What an NTF2-like protein asks of a nanobody

How does a nanobody hold a surface that is greasy in one place and polar in the next? The target is a nuclear transport factor 2 family protein from Mycobacteroides abscessus, and the sequence here may be only one domain of it. Its site offers oily side chains such as L58, L76, L97 and I127, aromatic ones such as Y33, Y41 and Y99, and polar or charged ones such as N55, N59, K73 and D105. A binder has to bury its own oily groups against the first two kinds without stranding anything charged.

The target's sequence: MAALVPPLLASCAPRLSPEEEVRRDFDKRVEAYNAGDLARYNSFLCPSFISAINNSGLNTEPEKNLKDGLAAKGKLVVAGFDQVNISGDTATANVLLEYEKISTDVSYHPVMMTFKRANGTWKQCQI

The nanobody we start from: QVQLQESGGGLVQAGGSLRVSCAASGRLTSSYVMAWFRQAPGKEREFLAAMNWDGTTKYGDSVRGRFTISRDYAKNSVDLQLDGLRPEDTAVYYCAAIRRSRRGFPGFFRIYWGQGTQVTVSS

A model of the two together, with the target as the first chain:
């Protein structure tokens, strides 16, 4: 019996790197926005972020704003996600977001977002 | 991108006063709400005060009547006057600038936080 390949190893899914986890959780938040799921969208924001928007007086009709935004502007698209830097439970990433229906006539710019890890989830805390 | 820098923190005796200031290095347009928060060790950030560009204010329940938010247009700053300070007011005080997203950052709020300034109230 010449040259039989040894039995295949059992599949062992590799753990995501912290950089991959940040992108995964950001993609989940974008997915929640595009599904119109405000509660799930908010679950990817830091408590300090939520407290700031709720106490600002700007967040008066969040469900309506999400629905109207999707109807008028289309889905949110991650057009860039790079320069990911991890320091413990803190991360930064350079993120470019665009709307599906307005991508060609707006001066979109990447922004550096800050995330903190809490209970296995990377949440946006700033910008 | 807006950067915020707090100043005016320090050590003060109970019953004393401090004025903390939040200077912005970028342009604060009429779309920003400016706010002050604080965070004591082991606690969540606590809302203290907010000011709309039109001068409308809101205060957290724990500080109403003792703290006063104001804007200094000449210095491009938003200040918080802290009166009647108590040891339980000891915390890092944070400034925030909050706006709705626009076309360039759709569907999200933008929040900029300062680095914080320590206020310590001794008995």
């Amino acid at each position: 019996m010449a040259a039989l390949v040894p039995p295949l190893l059992a599949s062992c899914a590799p753990r995501l790197s912290p950089e991959e986890e940040v992108r995964r959780d950001f993609d989940k938040r974008v997915e929640a926005y595009n599904a119109g799921d405000l509660a799930r969208y908010n679950s990817f924001l830091c408590p300090s972020f939520i407290s700031a928007i709720n106490n600002s007086g700007l967040n008066t009709e969040p469900e309506k704003n999400l629905k109207d935004g999707l109807a008028a502007k289309g889905k949110l698209v991650v057009a860039g996600f790079d320069q990911v830097n991890i320091s413990g439970d803190t991360a930064t990433a350079n993120v470019l977001l665009e709307y599906e229906k307005i991508s060609t006539d707006v001066s979109y710019h990447p922004v550096m977002m800050t995330f903190k890890r809490a209970n296995g989830t990377w949440k946006q805390c700033q910008i | 991108q807006v950067q915020l820098q707090e100043s005016g923190g320090g050590l003060v005796q109970a019953g004393g006063s401090l004025r903390v200031s939040c200077a912005a290095s970028g342009r604060l347009t009429s779309s920003y709400v400016m706010a002050w928060f604080r965070q004591a060790p082991g606690k969540e950030r606590e809302f203290l005060a907010a000011m709309n560009w039109d001068g409308t204010t809101k205060y957290g329940d724990s500080v109403r009547g003792r703290f006063t938010i104001s804007r200094d247009y000449a210095k491009n700053s938003v200040d918080l006057q802290l009166d009647g300070l108590r040891p339980e007011d000891t915390a890092v005080y944070y400034c925030a600038a909050i706006r709705r997203s626009r076309r360039g950052f759709p569907g999200f709020f933008r929040i900029y936080w300062g680095q914080g300034t320590q206020v310590t109230v001794s008995s």

Residues are numbered straight along each chain, not by an antibody scheme. The starting binder leans mostly on its long third loop, CDR3, with help from V33 in CDR1, K58 in CDR2 and a few framework residues. Each mutant below is built on the running best, which at first is the starting design. All structures and all effects on binding here come from a prediction model; none has been measured in a laboratory.

1. We need a binder at least as good as the running best. Does the mutant with F105Y and I111P, both in CDR3, clear that bar? No, it is predicted to fall far short, so the starting design stays. In that design F105 lies against the target's V111, M113 and I127, while I111 fills a spot by F49, A52 and I53 and pairs backbone to backbone with I127. The mutant gets no reliable predicted placement. Proline's ring restrains the backbone, which may spoil that pairing, but the two changes can't be separated.

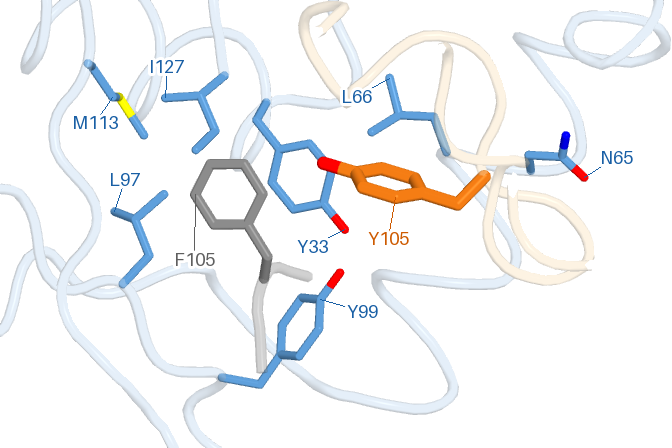
F105Y near the target's Y33, N65, L66, L97, Y99, M113 and I127, with the old side chain in gray, the new one in orange and the target's residues in blue. Here and below, any dashes link polar atoms that lie close in one sampled model; the text goes by what most predictions agree on, which may be fewer bonds.

2. Is the pair I98W and Y112K, again in CDR3, an upgrade? No, the model calls it a steep downgrade, and the running best is unchanged. I98 nestles against the target's A52 and S56, and Y112 rests on I127. With both replaced, the model can't settle on a pose. Tryptophan is much larger than isoleucine, and lysine brings a charge to an oily neighbor, so either change could plausibly be at fault.

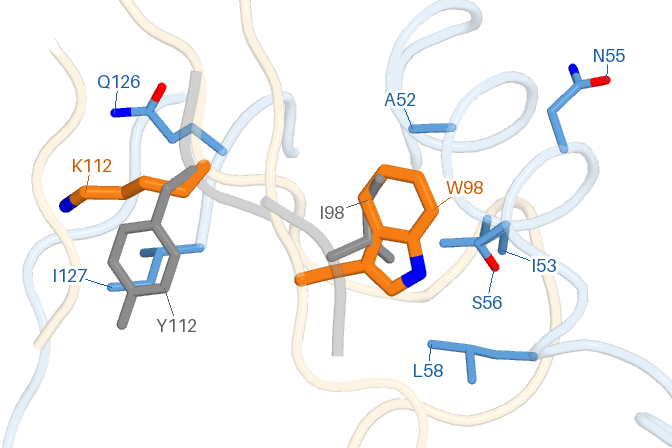
I98W and Y112K laid onto the earlier pose, near the target's A52, I53, N55, S56, L58, Q126 and I127.

3. In what direction, if any, would R102D move binding to the target? Upward, by prediction, and this mutant becomes the running best. R102, in the middle of CDR3, has no lasting contact with the target. D102 makes only light contact with the target's K73 and Y99. Around it, the binder's R103 now touches I102, P106 reaches E98 and F108 meets P62, while W113 lets go of A52. Swapping a positive charge for a negative one near a lysine probably eases the electrostatics.

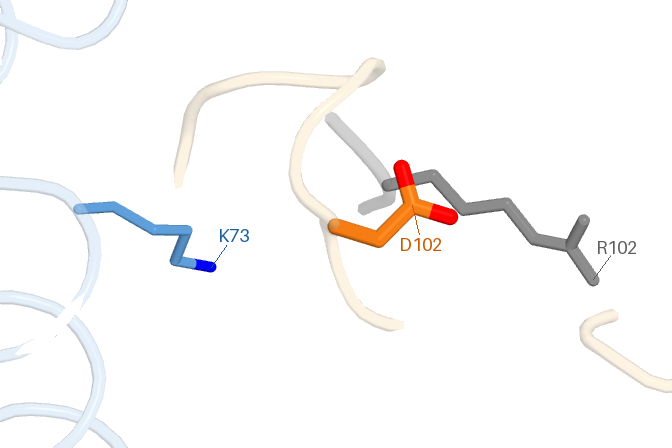
R102D beside the target's K73.

4. Does I111A, a single change in CDR3, give a binder that at least equals the running best? No, it is expected to be far weaker, and R102D is kept without it. I111 touches the target's F49, A52 and I53 and shares a backbone hydrogen bond with I127. For the alanine version no dependable pose emerges. Alanine can still form backbone hydrogen bonds, so the likelier loss is oily bulk. Since nothing else changes, this result belongs to position 111 alone.

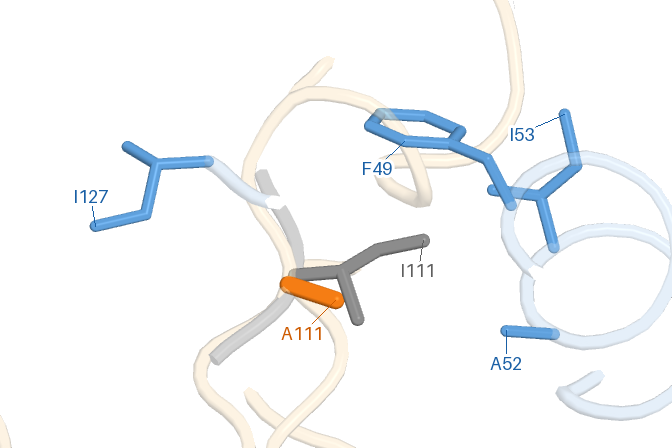
I111A laid onto the earlier pose, near the target's F49, A52, I53 and I127.

5. Are G104M and F109I together an upgrade? No, the prediction is a severe downgrade, and the running best stands. G104 only grazes the target's V106 and Y108, whereas F109 is well buried among F49, I53, L58 and N59. The mutant leaves the model without a pose it trusts. Isoleucine is oily but lacks an aromatic ring, and methionine puts a long side chain where there was none; the pair doesn't tell us which matters more.

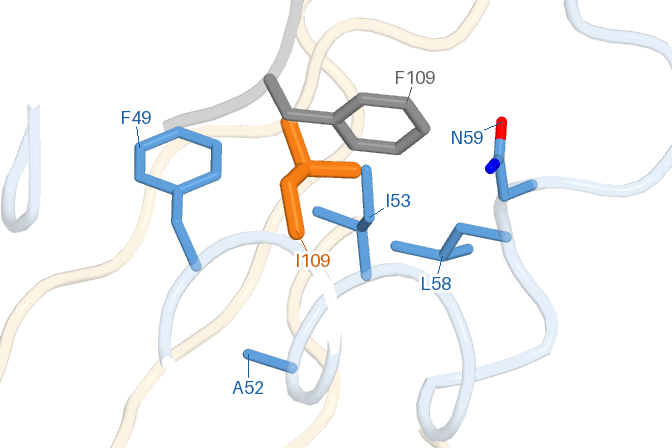
F109I laid onto the earlier pose, near the target's F49, A52, I53, L58 and N59.

6. Which way would R103F and Y112H, both in CDR3, shift binding? Sharply downward, according to the model, so neither change is carried forward. R103 touches the target's I102 and forms a salt bridge with its D105. F103 rests on Y99 instead, in a different overall pose, and H112 has no lasting contact where Y112 had lain on I127. Phenylalanine carries no charge, so it can't replace the salt bridge, and that loss may contribute.

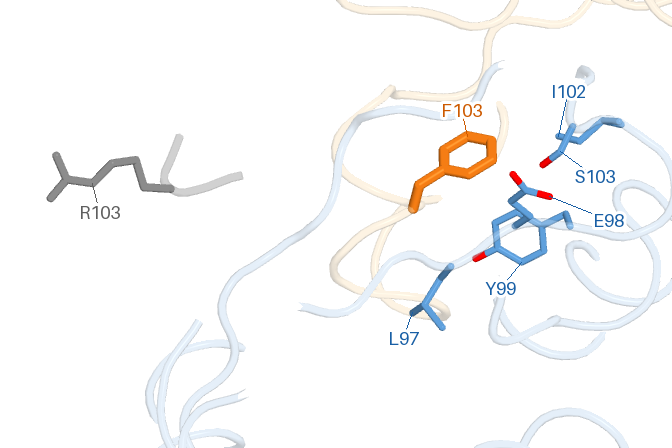
R103F in the new pose, with the old binder laid over it, near the target's L97, E98, Y99, I102 and S103.

7. Could F105L, on its own, match the running best? No, it is predicted to land far below it, and F105 stays. In the running best, F105 makes only slight contact with the target's Y99. L105 actually settles against Y33, and the binder's F108 gains L97. But the pose shifts, and framework contacts slip away: F37 from S51, E44 from P47 and R45 from S48. Leucine is oily but not aromatic, which may be why it can't hold the loop in the same way.

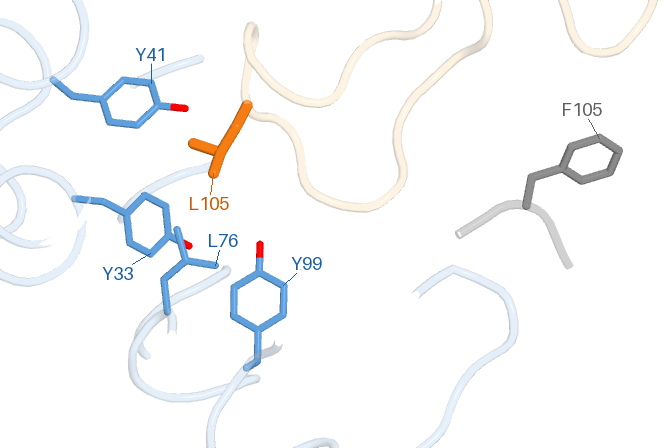
F105L in the new pose, with the old binder laid over it, near the target's Y33, Y41, L76 and Y99.

8. Would P106W with I111D, two more CDR3 changes, be an upgrade? No, a drastic downgrade by prediction, and the running best holds. P106 sits among the target's L97, E98, Y99 and Y108; W106 merely brushes R29 and Y41. D111 abandons the oily spot by F49, A52 and I53, and the backbone bond with I127, for a salt bridge with K73. The whole pose is different. An acid is a poor match for an oily pocket, which may be why D111 ends up beside a lysine.

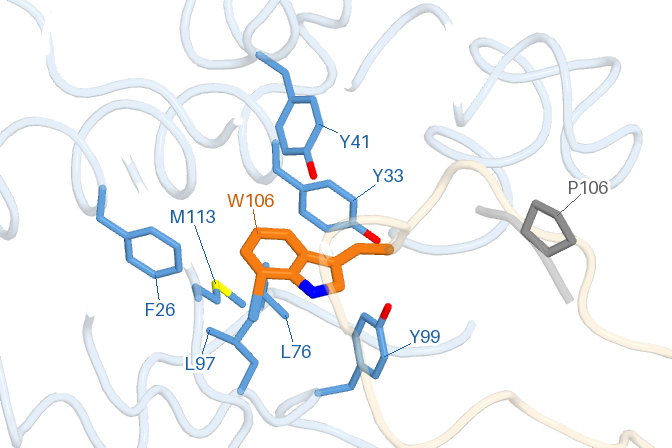
P106W in the new pose, with the old binder laid over it, near the target's F26, Y33, Y41, L76, L97, Y99 and M113.

9. In what direction would R110F and Y112K, near the end of CDR3, take binding? Far downward, says the model, so the running best keeps R110 and Y112. Both of those residues lie against the target's I127. In the mutant, neither new side chain has a placement worth trusting. Phenylalanine should suit an oily neighbor, so the lysine is the more natural suspect, though this pairing can't prove it.

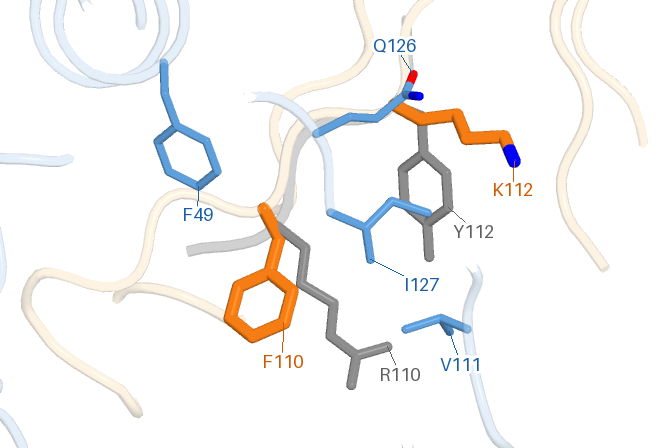
R110F and Y112K laid onto the earlier pose, near the target's F49, V111, Q126 and I127.

10. Here CDR3 takes D102T and F109V. Is the result at least as good as the running best? No, it is predicted to be much worse, and D102 and F109 remain. T102 loses the light touch on the target's K73 and Y99. V109 keeps I53 and L58 and picks up A52, but gives up F49 and N59. The pose shifts: the binder's K58 gains contacts with N54 and N55, while F37 and R45 lose theirs with S51 and S48. Valine is smaller than phenylalanine and has no ring, so it probably fills the space less well.

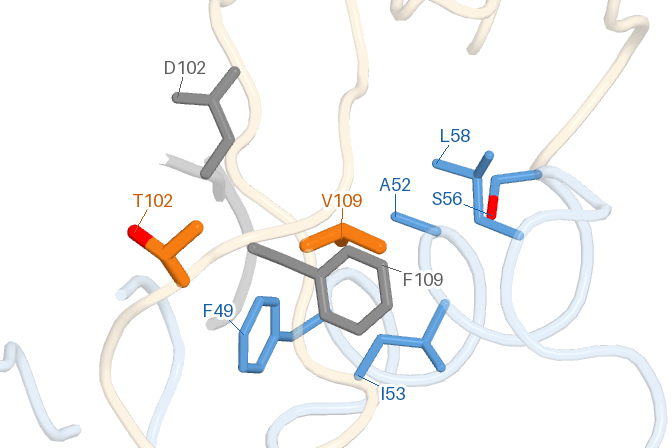
D102T and F109V in the new pose, with the old binder laid over it, near the target's F49, A52, I53, S56 and L58.

11. Does pairing F105Y with F109W make an upgrade? No, a marked downgrade in the model's view, and both phenylalanines stay. Yet W109 touches the same target residues as F109 did: F49, I53, L58 and N59. The losses are nearby. Y105 no longer has its slight contact with Y99, R103 loses both I102 and its salt bridge with D105, and P106 loses E98. Tryptophan's extra size may crowd the loop, but the contacts don't settle the matter.

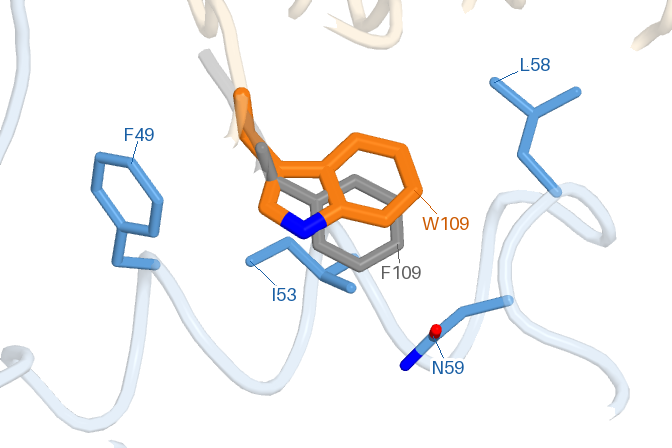
F109W near the target's F49, I53, L58 and N59.

12. How would R100G and F108T, both in CDR3, move binding? Down, and by a wide margin, the model predicts, so the running best is untouched. R100 lies on the target's L58 and hydrogen-bonds to its backbone; G100 barely reaches it. F108 is buried among Y33, L38, Y41, P62, N65 and L66, whereas T108 just skims L97. A new backbone hydrogen bond from the binder's G107 to Y41 doesn't make up for this. Threonine is small and partly polar, a likely poor filler for such a large, mostly oily pocket.

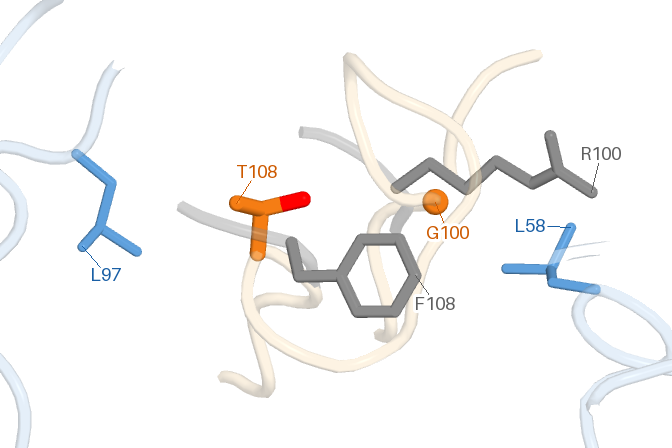
R100G and F108T in the new pose, with the old binder laid over it, near the target's L58 and L97.

13. Now V33D in CDR1 joins I98L in CDR3. Does this mutant keep up with the running best? No, it is predicted to trail far behind, and V33 and I98 are retained. V33 rests on the target's S56 and L58, and I98 on A52, I53 and S56. The model offers no believable pose for the replacements. Leucine is close to isoleucine in size and character, so the charge that aspartate brings next to L58 looks like the bigger problem, though that is only an inference.

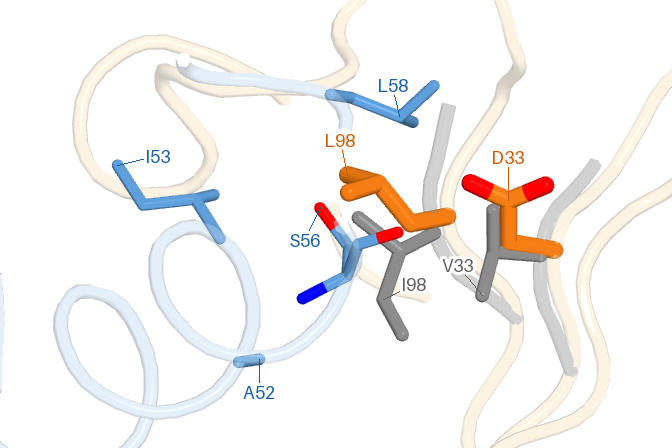
V33D and I98L laid onto the earlier pose, near the target's A52, I53, S56 and L58.

14. Are R99S and R110H, at either end of CDR3, an upgrade together? Yes, a predicted upgrade, and both enter the running best. The direct contacts hardly change: position 99 still only skims the target's L58, and position 110 still lies on I127. Nearby, F105 gains V111 and I127, while E44 loses P47. Both changes trim positive charge from an arginine-rich loop, which may help, but we can't say how much each contributes.

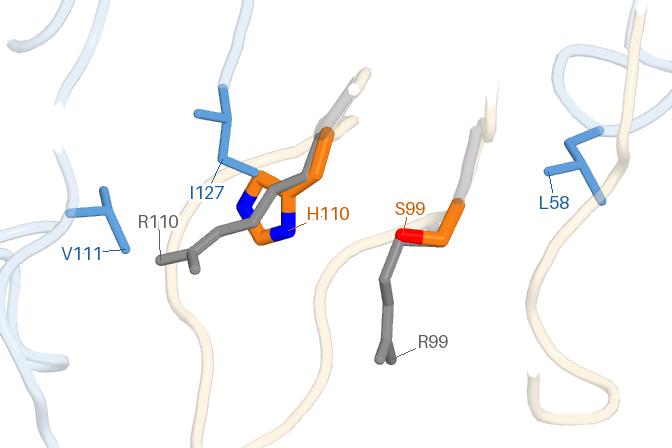
R99S and R110H near the target's L58, V111 and I127.

15. In what direction does binding go with D102S and F109Y? Upward again, by prediction, and this mutant is the new running best. S102 keeps a faint contact with the target's Y99 but loses the one with K73. Y109 still lies against I53, L58 and N59, though no longer F49, and its side chain adds hydrogen bonds to N59 and to the backbone of L58. Tyrosine keeps the aromatic ring and adds a polar group, which plausibly suits this mixed spot. The share due to S102 remains unknown.

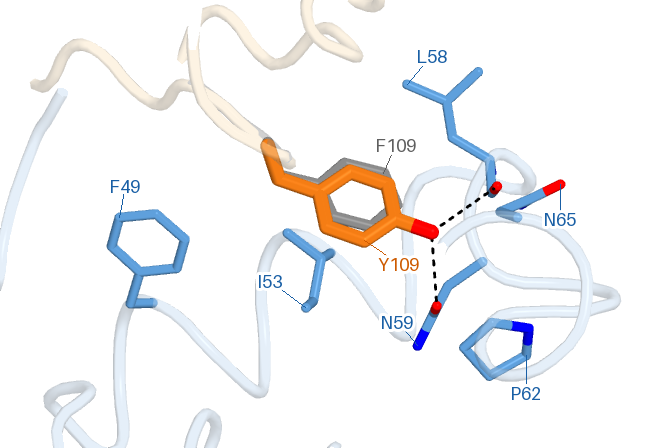
F109Y near the target's F49, I53, L58, N59, P62 and N65.

16. Take K58R in CDR2 and S99R in CDR3. Is the mutant a match for the running best? No, the model places it far lower, so K58 and S99 stay. This one is puzzling. K58 only grazes the target's N54 and N55, while R58 hydrogen-bonds to the backbone of N55, seemingly a gain. R99 skims L58 just as S99 does. The contacts don't explain the drop; the positive charge returning at 99 is one possible factor.

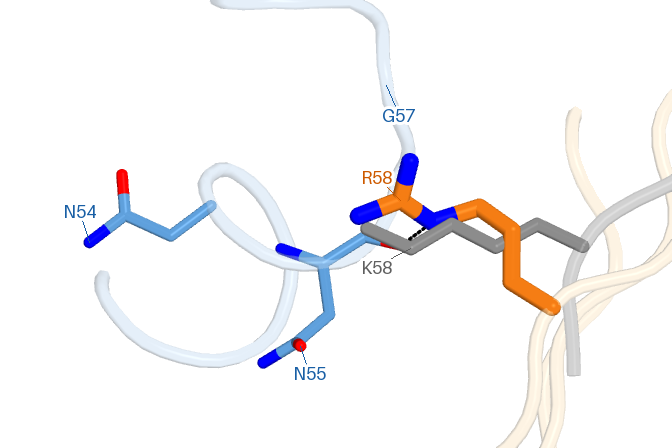
K58R near the target's N54, N55 and G57.

17. Finally, is the CDR3 pair P106M and I111M an upgrade? No, a heavy downgrade is predicted, and the running best survives. P106 lies against the target's L97, E98, Y99 and Y108. I111 touches F49 and A52 and keeps its backbone bond with I127. With methionine at both positions, no convincing pose appears. Methionine is oily but more flexible than either residue it replaces, so it may hold its place less firmly.

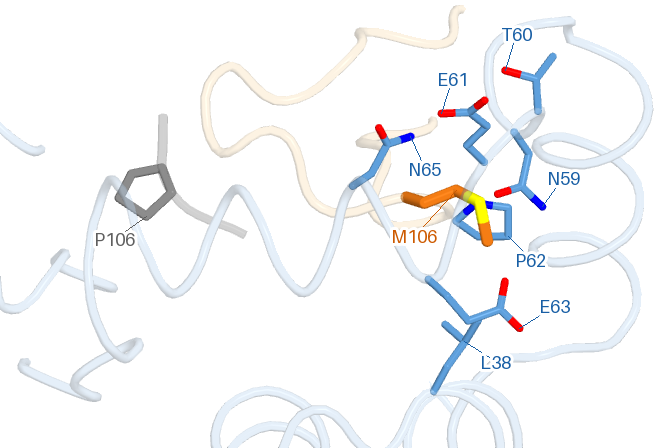
P106M laid onto the earlier pose, near the target's L38, N59, T60, E61, P62, E63 and N65.

The best design overall is therefore the mutant with D102S and F109Y. Relative to the start it carries R99S, R102S, F109Y and R110H, and it is predicted to bind far better.

The final binder: QVQLQESGGGLVQAGGSLRVSCAASGRLTSSYVMAWFRQAPGKEREFLAAMNWDGTTKYGDSVRGRFTISRDYAKNSVDLQLDGLRPEDTAVYYCAAISRSSRGFPGFYHIYWGQGTQVTVSS

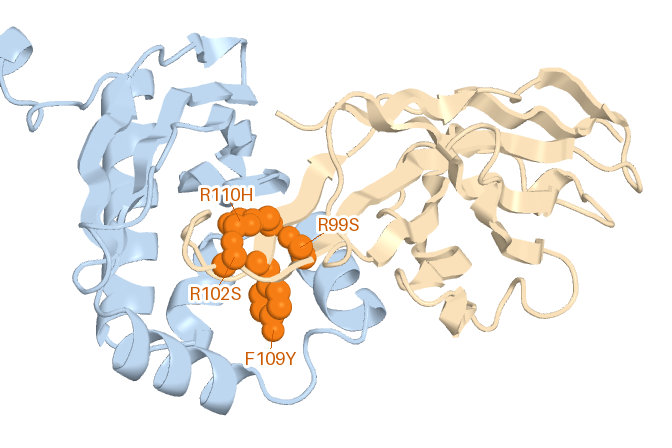
The whole final complex, with the target in pale blue, the binder in pale orange and the side chains that differ from the start as orange spheres.

So what does this target want from a binder? Above all, the predictions favor an oily, well-shaped CDR3. The firmest lessons come from changes made alone. Position 111 wants isoleucine, beside the target's F49 and A52: alanine fails by itself, and proline, aspartate and methionine fail in company. Position 105 wants phenylalanine: leucine fails by itself, and tyrosine fails in both of its pairings. At 102, arginine is best avoided, since aspartate alone improves on it; serine then does well alongside F109Y, while threonine does not alongside F109V.

The other lessons are softer, because those changes came in pairs. Position 109 seems to want an aromatic ring with a polar group, as tyrosine offers to L58 and N59; isoleucine, valine and tryptophan all sit in losing mutants. The predictions also favor keeping F108 in its pocket by Y33 and Y41, P106 against L97 and Y99, I98 by A52 and S56, V33 on L58, and Y112 on I127, where lysine and histidine both appear in losing pairs. R100 and R103 are arginines worth keeping, whereas serine at 99 and histidine at 110 look like good company for each other. The framework's F37, R45, F47 and W113 support the final pose but were never varied, so their importance is untested even by the model.

What should a designer avoid? Charges pushed into the oily spots, small side chains where a large one fills a pocket, and the assumption that one more hydrogen bond must help: K58R gains one in a mutant that is still predicted to bind far worse.